# Substitutions in a minibinder against a bacterial acyltransferase

The target is bacterial acyl-[acyl-carrier-protein]--UDP-N-acetylglucosamine O-acyltransferase.

Target sequence: MLTDNRLGEATLSPSIHPTAIIHPQAQLHATVQVGAFSVIGEKVTIGANTVIGPHVVVEGPTEIGTGNRIFPGAVIGCEPQDLKYKGGESWVKIGNDNQIREYVTINRATEEGAVTRIGDRNLLMAYAHVAHNCVIENEVIIANSVALAGHIYIESQARISGVLGVHQFVHIGRLAMVGGMSRIERDVPPFTIVEGNPSRVRSLNLIGLQRSGMSAEDLSALKQAFRLIYRSDTPYQQALEELGRSAAHPYVQHFQCFLQKSSYDQGRRGPIPGKK

Starting binder sequence: GSDDEDRDDRRLFEAMKKAKEEYEEAKEEYDRLRERRDRRRRRGRDRDDDDEDEEDEDLIINLAHLMWFLEVEFELLREELRELLARRRRRRS

The two are predicted to dock like this:
Amino acid sequence: MLTDNRLGEATLSPSIHPTAIIHPQAQLHATVQVGAFSVIGEKVTIGANTVIGPHVVVEGPTEIGTGNRIFPGAVIGCEPQDLKYKGGESWVKIGNDNQIREYVTINRATEEGAVTRIGDRNLLMAYAHVAHNCVIENEVIIANSVALAGHIYIESQARISGVLGVHQFVHIGRLAMVGGMSRIERDVPPFTIVEGNPSRVRSLNLIGLQRSGMSAEDLSALKQAFRLIYRSDTPYQQALEELGRSAAHPYVQHFQCFLQKSSYDQGRRGPIPGKK
Amino acid sequence: GSDDEDRDDRRLFEAMKKAKEEYEEAKEEYDRLRERRDRRRRRGRDRDDDDEDEEDEDLIINLAHLMWFLEVEFELLREELRELLARRRRRRS
């Protein structure tokens, strides 16, 4: 600590605790801080103003952008836990202004050159796990002890409450809200609240949508689409086709497109259902 | 300068206060709607297809999740304030 008394120095070198171990080939911006007992491996780059707490492990290949806060005990870039992983050189890429809380684990992808990707302004709360090949967009909140299996895609502004697992290949839509301890085995539609074991689409995330800045017109359009899909006597496939023919509103188009891909694209398992 | 720091503190405190106020309002409405639902169930259990019941259930679910989100937001703001104050102490010390 005494070495940190150099006030206002023009030297542009990272502030690194003496007990931290930084691989010589790691590339840290001059404004980066690294806490005690942290280990930063080769093929790691870290952008401006990112703060690495104590007891953090970052293995390469990993790229971390600017302004991130990485809390004690986090482990980023370790090899996939998939038994089929054969040692290929794969990546973790983390954008900007994320908070990665205590004991979060983020694995790199399985195949050569593939990427586990986290965008910007996300919050990953303590003990969350991000498995190989996941993609997390922006402004996502993942609460305590959420385990994401492989190949999960989470669209921006989704909120995932704590103590649950998400099955591999699941997509979680924009502005979706997932209730705590829910069983998430299928895609979560955008703009909806999903919860339960077994999980069900319960409602539009009306209050969350309002708080995101949607107008009354936006909400009205989504309410109509939601009623057609979940609250009408129209069979699901017919309702989805009708929505696709008539939807002019961008949010409704996203809702319809998500459901269409979830239901009918090869390899997809469909969305979480509404009523039984 | 110091005026900018004071403005940042006030913004964070005001945001925290707003989040707490919104939580309390949501809880009051949540409790009210649940009590109304419980009274209807005791009086007329066969009235489960009423549009008002559906709207109340949707709002109850939404309010429960809003309360959770507001708690998270409050904690994030509190942590941001703690970090801001800690950085100022280190810079001025």

All structures here are computer models, and the effects on binding are predicted from them rather than measured.

## Along the binder's second helix

The first variant carries D58R, and its predicted affinity is far lower than that of the starting sequence. Binder D58 rests against target S203 and forms a salt bridge with target R231. With arginine, the binder cannot be placed reliably, plausibly because an attractive charge pair becomes a repulsive one.

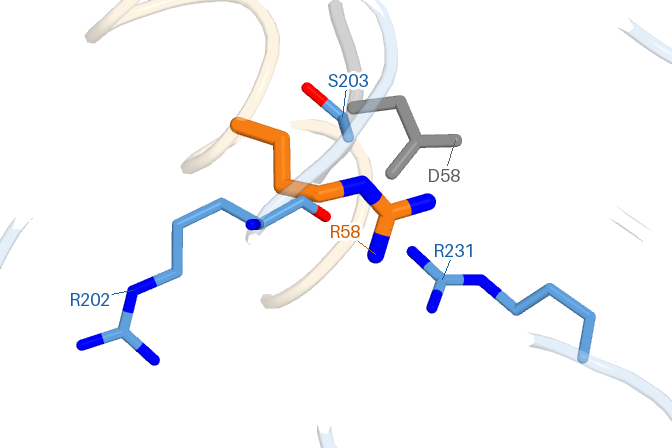
D58R with target R202, S203 and R231, showing the old side chain in gray, the new one in orange and target residues in blue. In every panel, a dashed line is a polar contact in that particular model; the text goes by what most predictions agree on, which may be fewer bonds.

Computed binding also drops steeply with N62E. Binder N62 lies against target I193, L206 and I207, and hydrogen-bonds to S203 and the backbone of L204, L206 and I207. The variant yields no trustworthy complex. Glutamate lacks the amide's hydrogen-bond donor and probably brings a charge into a confined site.

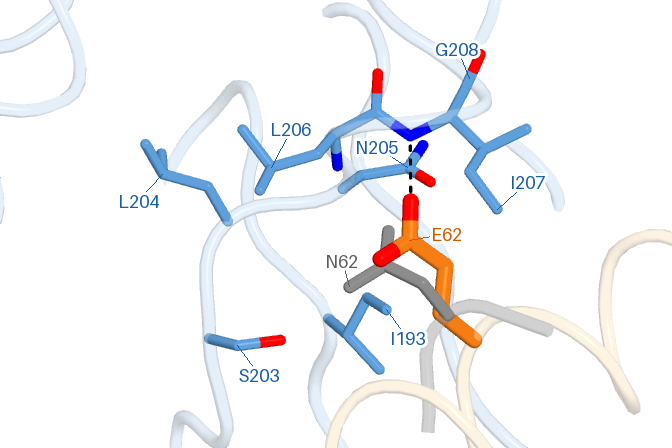
N62E beside target I193 and the stretch from S203 to G208.

Farther along the helix, L76F leaves predicted affinity about the same. Leucine touches target L123, whereas phenylalanine meets target Q99, and the salt bridge from binder E83 to target R69 disappears. The ring appears only to trade contacts, and leucine stays.

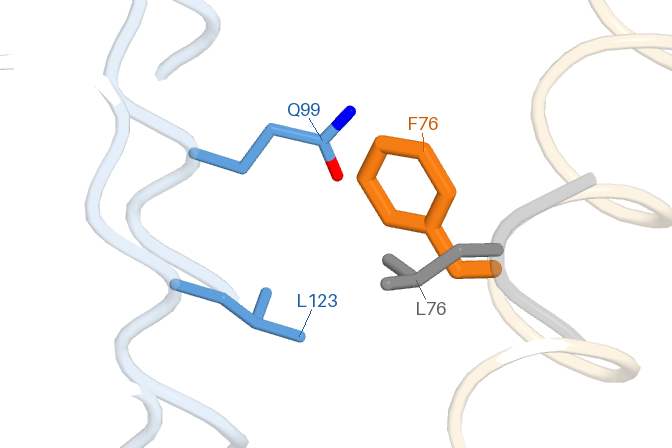
L76F with target Q99 and L123.

The L66G variant comes out far behind in the prediction. Binder L66 packs against target I207 and R211, while glycine only grazes M177 and I207. Other contacts rearrange, with binder E54 switching from target R231 to K275. Removing the side chain probably costs hydrophobic packing, and glycine may also loosen the helix.

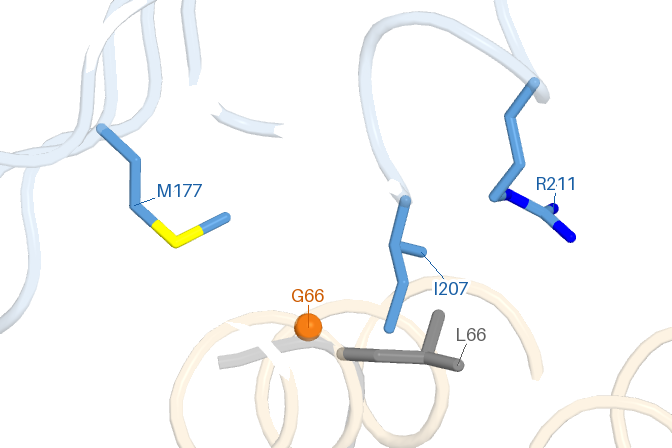
L66G near target M177, I207 and R211.

With L76Q, computed binding goes up. Glutamine preserves the contact with target L123 and adds hydrogen bonds to target Q99 and R101. This patch is partly polar, so an amide may satisfy groups that neither leucine nor phenylalanine can. The L76Q variant becomes the parent sequence, on which the next substitution is made.

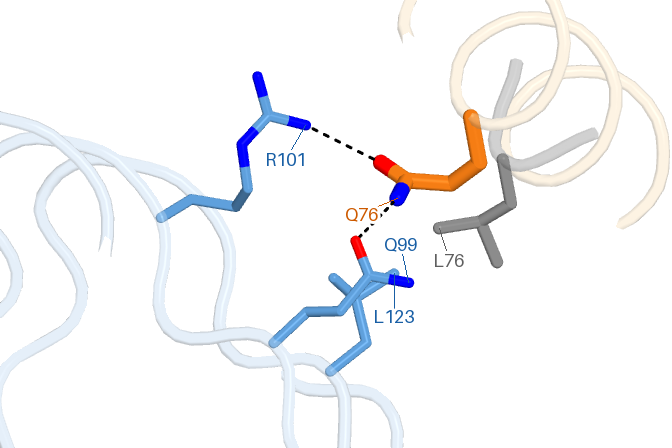
L76Q among target Q99, R101 and L123.

Predicted affinity is much lower after E73A. Binder E73 forms a salt bridge with target R211 in the starting model but only brushes it in the parent sequence, and alanine makes no lasting contact. Elsewhere, binder E54 gains a salt bridge to target R227, and binder F69 replaces W68 against target M177. Lost charge attraction may contribute, but the contacts do not explain so large a drop.

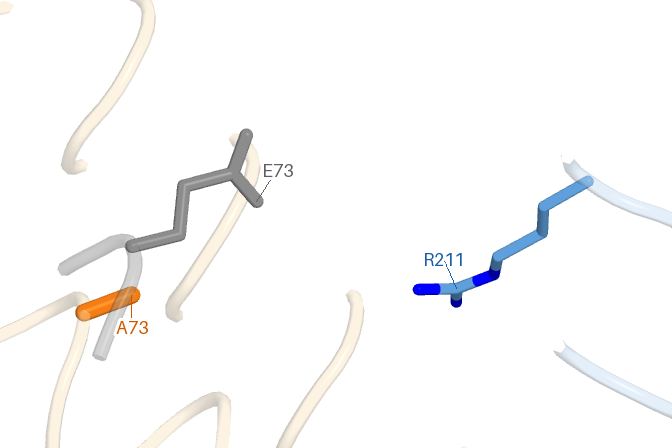
E73A opposite target R211.

## The target's 203–207 segment and the interface margins

N62I falls far behind the parent sequence in the prediction, and no dependable binding arrangement emerges. Isoleucine might seem suited to the neighboring target I193 and I207, but its side chain cannot reproduce asparagine's hydrogen bonds to target S203 and the nearby backbone. Those polar groups are likely left without a partner.

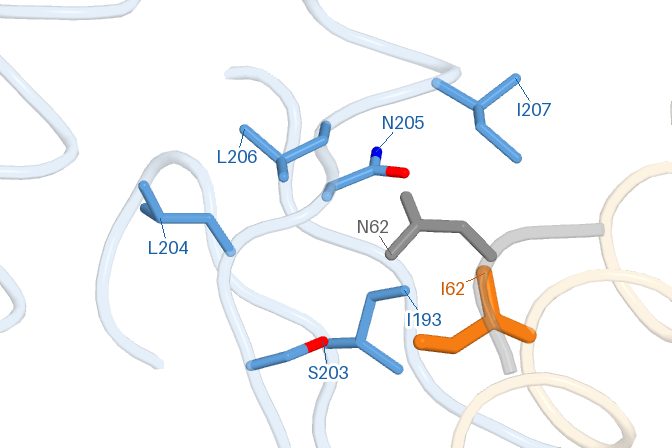
N62I with target I193 and S203 through I207.

Near the binder's C-terminus, R90E makes no appreciable difference to computed binding. Neither side chain holds a steady contact with the target, which probably explains why a full charge reversal is tolerated. The substitution is not retained.

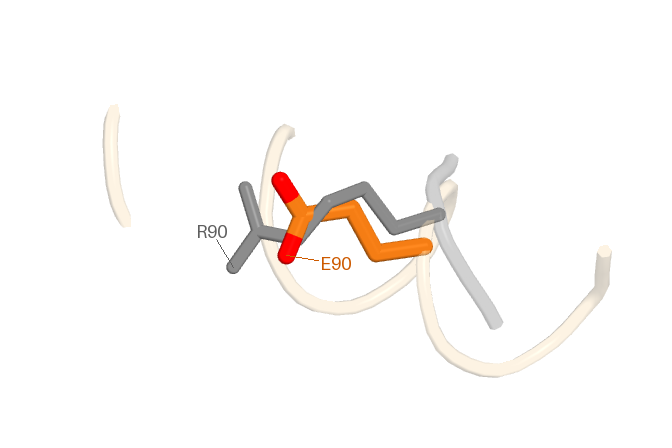
R90E, with the old binder overlaid on the new pose and no target residue near enough to draw.

Computed binding goes down with the conservative substitution D58E. Like aspartate, glutamate touches target S203 and pairs with target R231, so the contacts alone give no explanation. The longer, more flexible side chain may form the same salt bridge with poorer geometry.

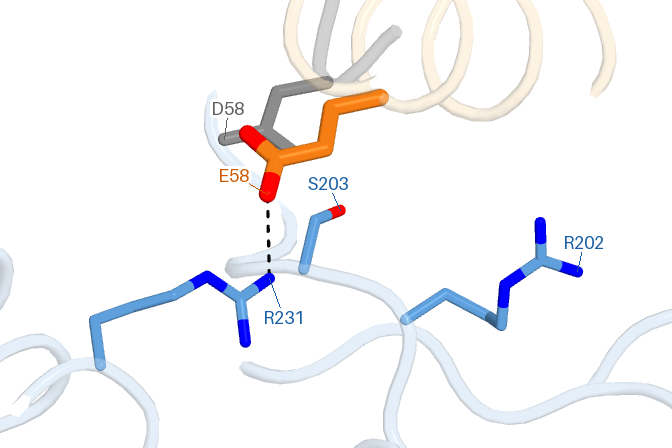
D58E alongside target R202, S203 and R231.

For N62Y, predicted affinity is lower. Tyrosine keeps hydrogen bonds to the backbone of target L206 and I207, adds one to N205 and reaches M177, but loses those to S203 and L204. The binder shifts, separating its E54 from target R231 and its D58 from target S203. Accommodating the ring seems to cost more than the new contacts return.

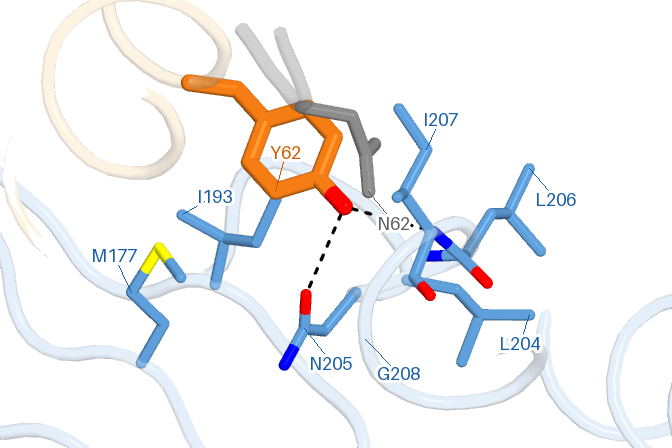
N62Y with target M177, I193 and L204 through G208.

The E79A variant is about level with the parent sequence in the prediction. Binder E79 has no persistent partner, and alanine only skims target R101. Little is apparently at stake at this peripheral position, and glutamate stays.

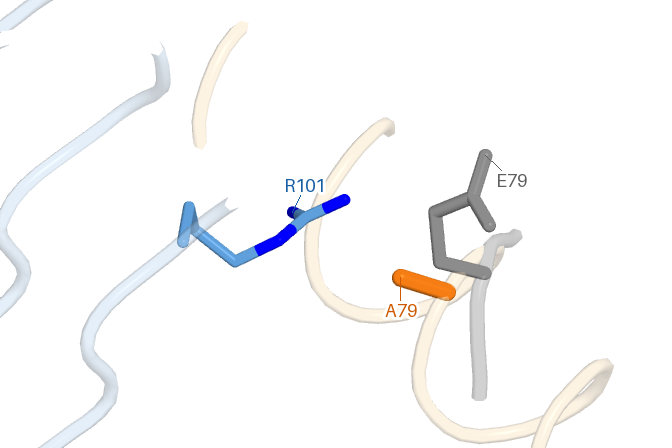
E79A near target R101.

D58Y sends computed binding sharply down, and the model cannot settle on a placement for the binder. Tyrosine removes the charge that pairs with target R231 and adds bulk beside target S203. Together with the arginine and glutamate variants, this suggests that both negative charge and short length matter at position 58.

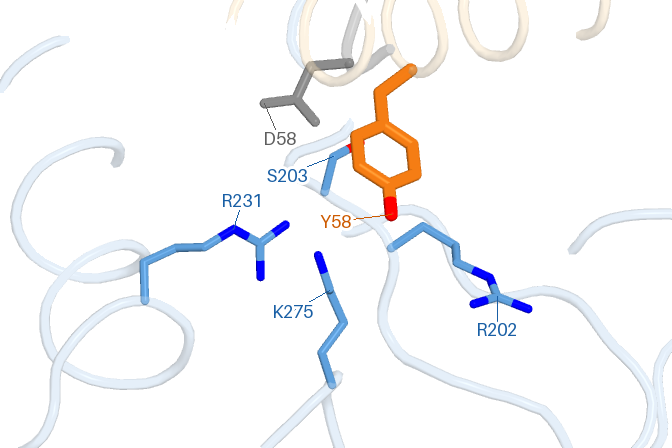
D58Y with target R202, S203, R231 and K275.

Predicted affinity is essentially unchanged by E79D. Aspartate forms a salt bridge with target R101 that glutamate does not, but a charge pair at the edge of an interface may barely repay the cost of displacing water. The parent sequence keeps E79.

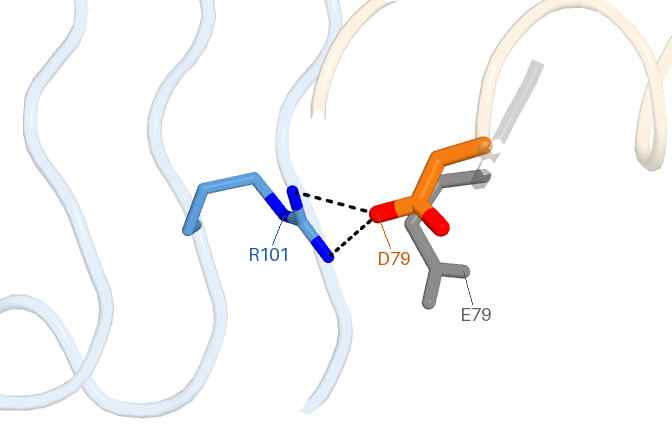
E79D beside target R101.

N62Q comes out far behind in the prediction. Glutamine still touches target I193 and I207 and bonds to the backbone of L206 and I207, but the hydrogen bonds to S203 and L204 are gone. Binder D58 also loses its salt bridge to target R231, and binder I61 leaves target R202. The extra methylene probably puts the amide out of register with its partners.

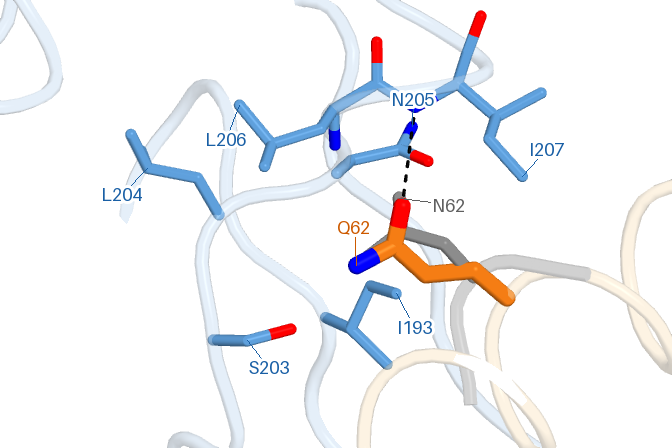
N62Q against target I193 and S203 through I207.

## Around target R159 and R211

With L66R, computed binding goes down. Arginine lies against target I207 and R211 as leucine does, but brings a positive charge close to R211. Binder F69 also takes over from W68 at target M177. Repulsion is the likely penalty, while the retained packing may explain why the loss is smaller than with glycine.

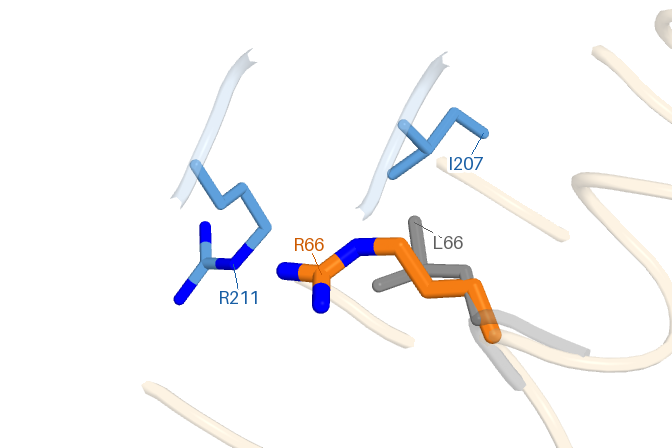
L66R with target I207 and R211.

Predicted affinity is higher with F69E. Binder F69 sits against target I141 and R159. Glutamate gives up I141 but stays against R159 and forms salt bridges to both R159 and R211, while binder W68 gains a contact with target R159. Pairing with these arginines appears to outweigh the lost hydrophobic contact, and the substitution is kept.

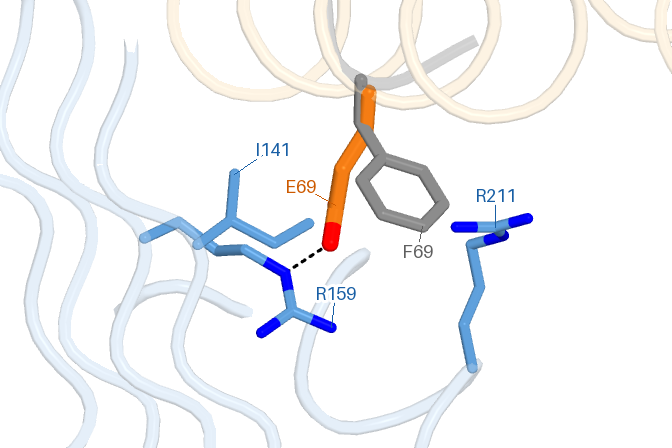
F69E among target I141, R159 and R211.

## The interface as a whole

The best design combines L76Q and F69E. It comes out ahead of the starting sequence in the prediction, and its interface is modelled with confidence.

Final binder sequence: GSDDEDRDDRRLFEAMKKAKEEYEEAKEEYDRLRERRDRRRRRGRDRDDDDEDEEDEDLIINLAHLMWELEVEFEQLREELRELLARRRRRRS

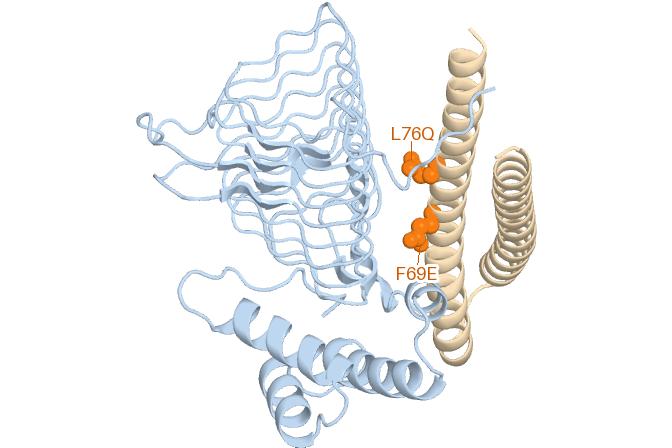
The final complex, with the target in pale blue, the binder in pale orange and the L76Q and F69E side chains as orange spheres.

The predictions favor short, precisely fitted polar side chains beside the target's 203–207 segment. Binder position 62 needs asparagine to bond with target S203 and the backbone, and position 58 needs aspartate to pair with target R231. Every replacement tried at either site lowers predicted affinity, even one that adds only a methylene.

Around target R159 and R211, the models prefer glutamate at binder positions 69 and 73, with leucine at 66 covering target I207. At binder position 76 they prefer glutamine, which can both touch target L123 and hydrogen-bond to Q99. Binder I61, H65 and W68 pack around target I193 and M177, although no variant tests them, and the substitutions tried at binder positions 79 and 90 matter little.

To preserve computed binding, avoid positive charges facing target R211 or R231, larger side chains at binder positions 58 and 62, and truncation at binder positions 66 and 73.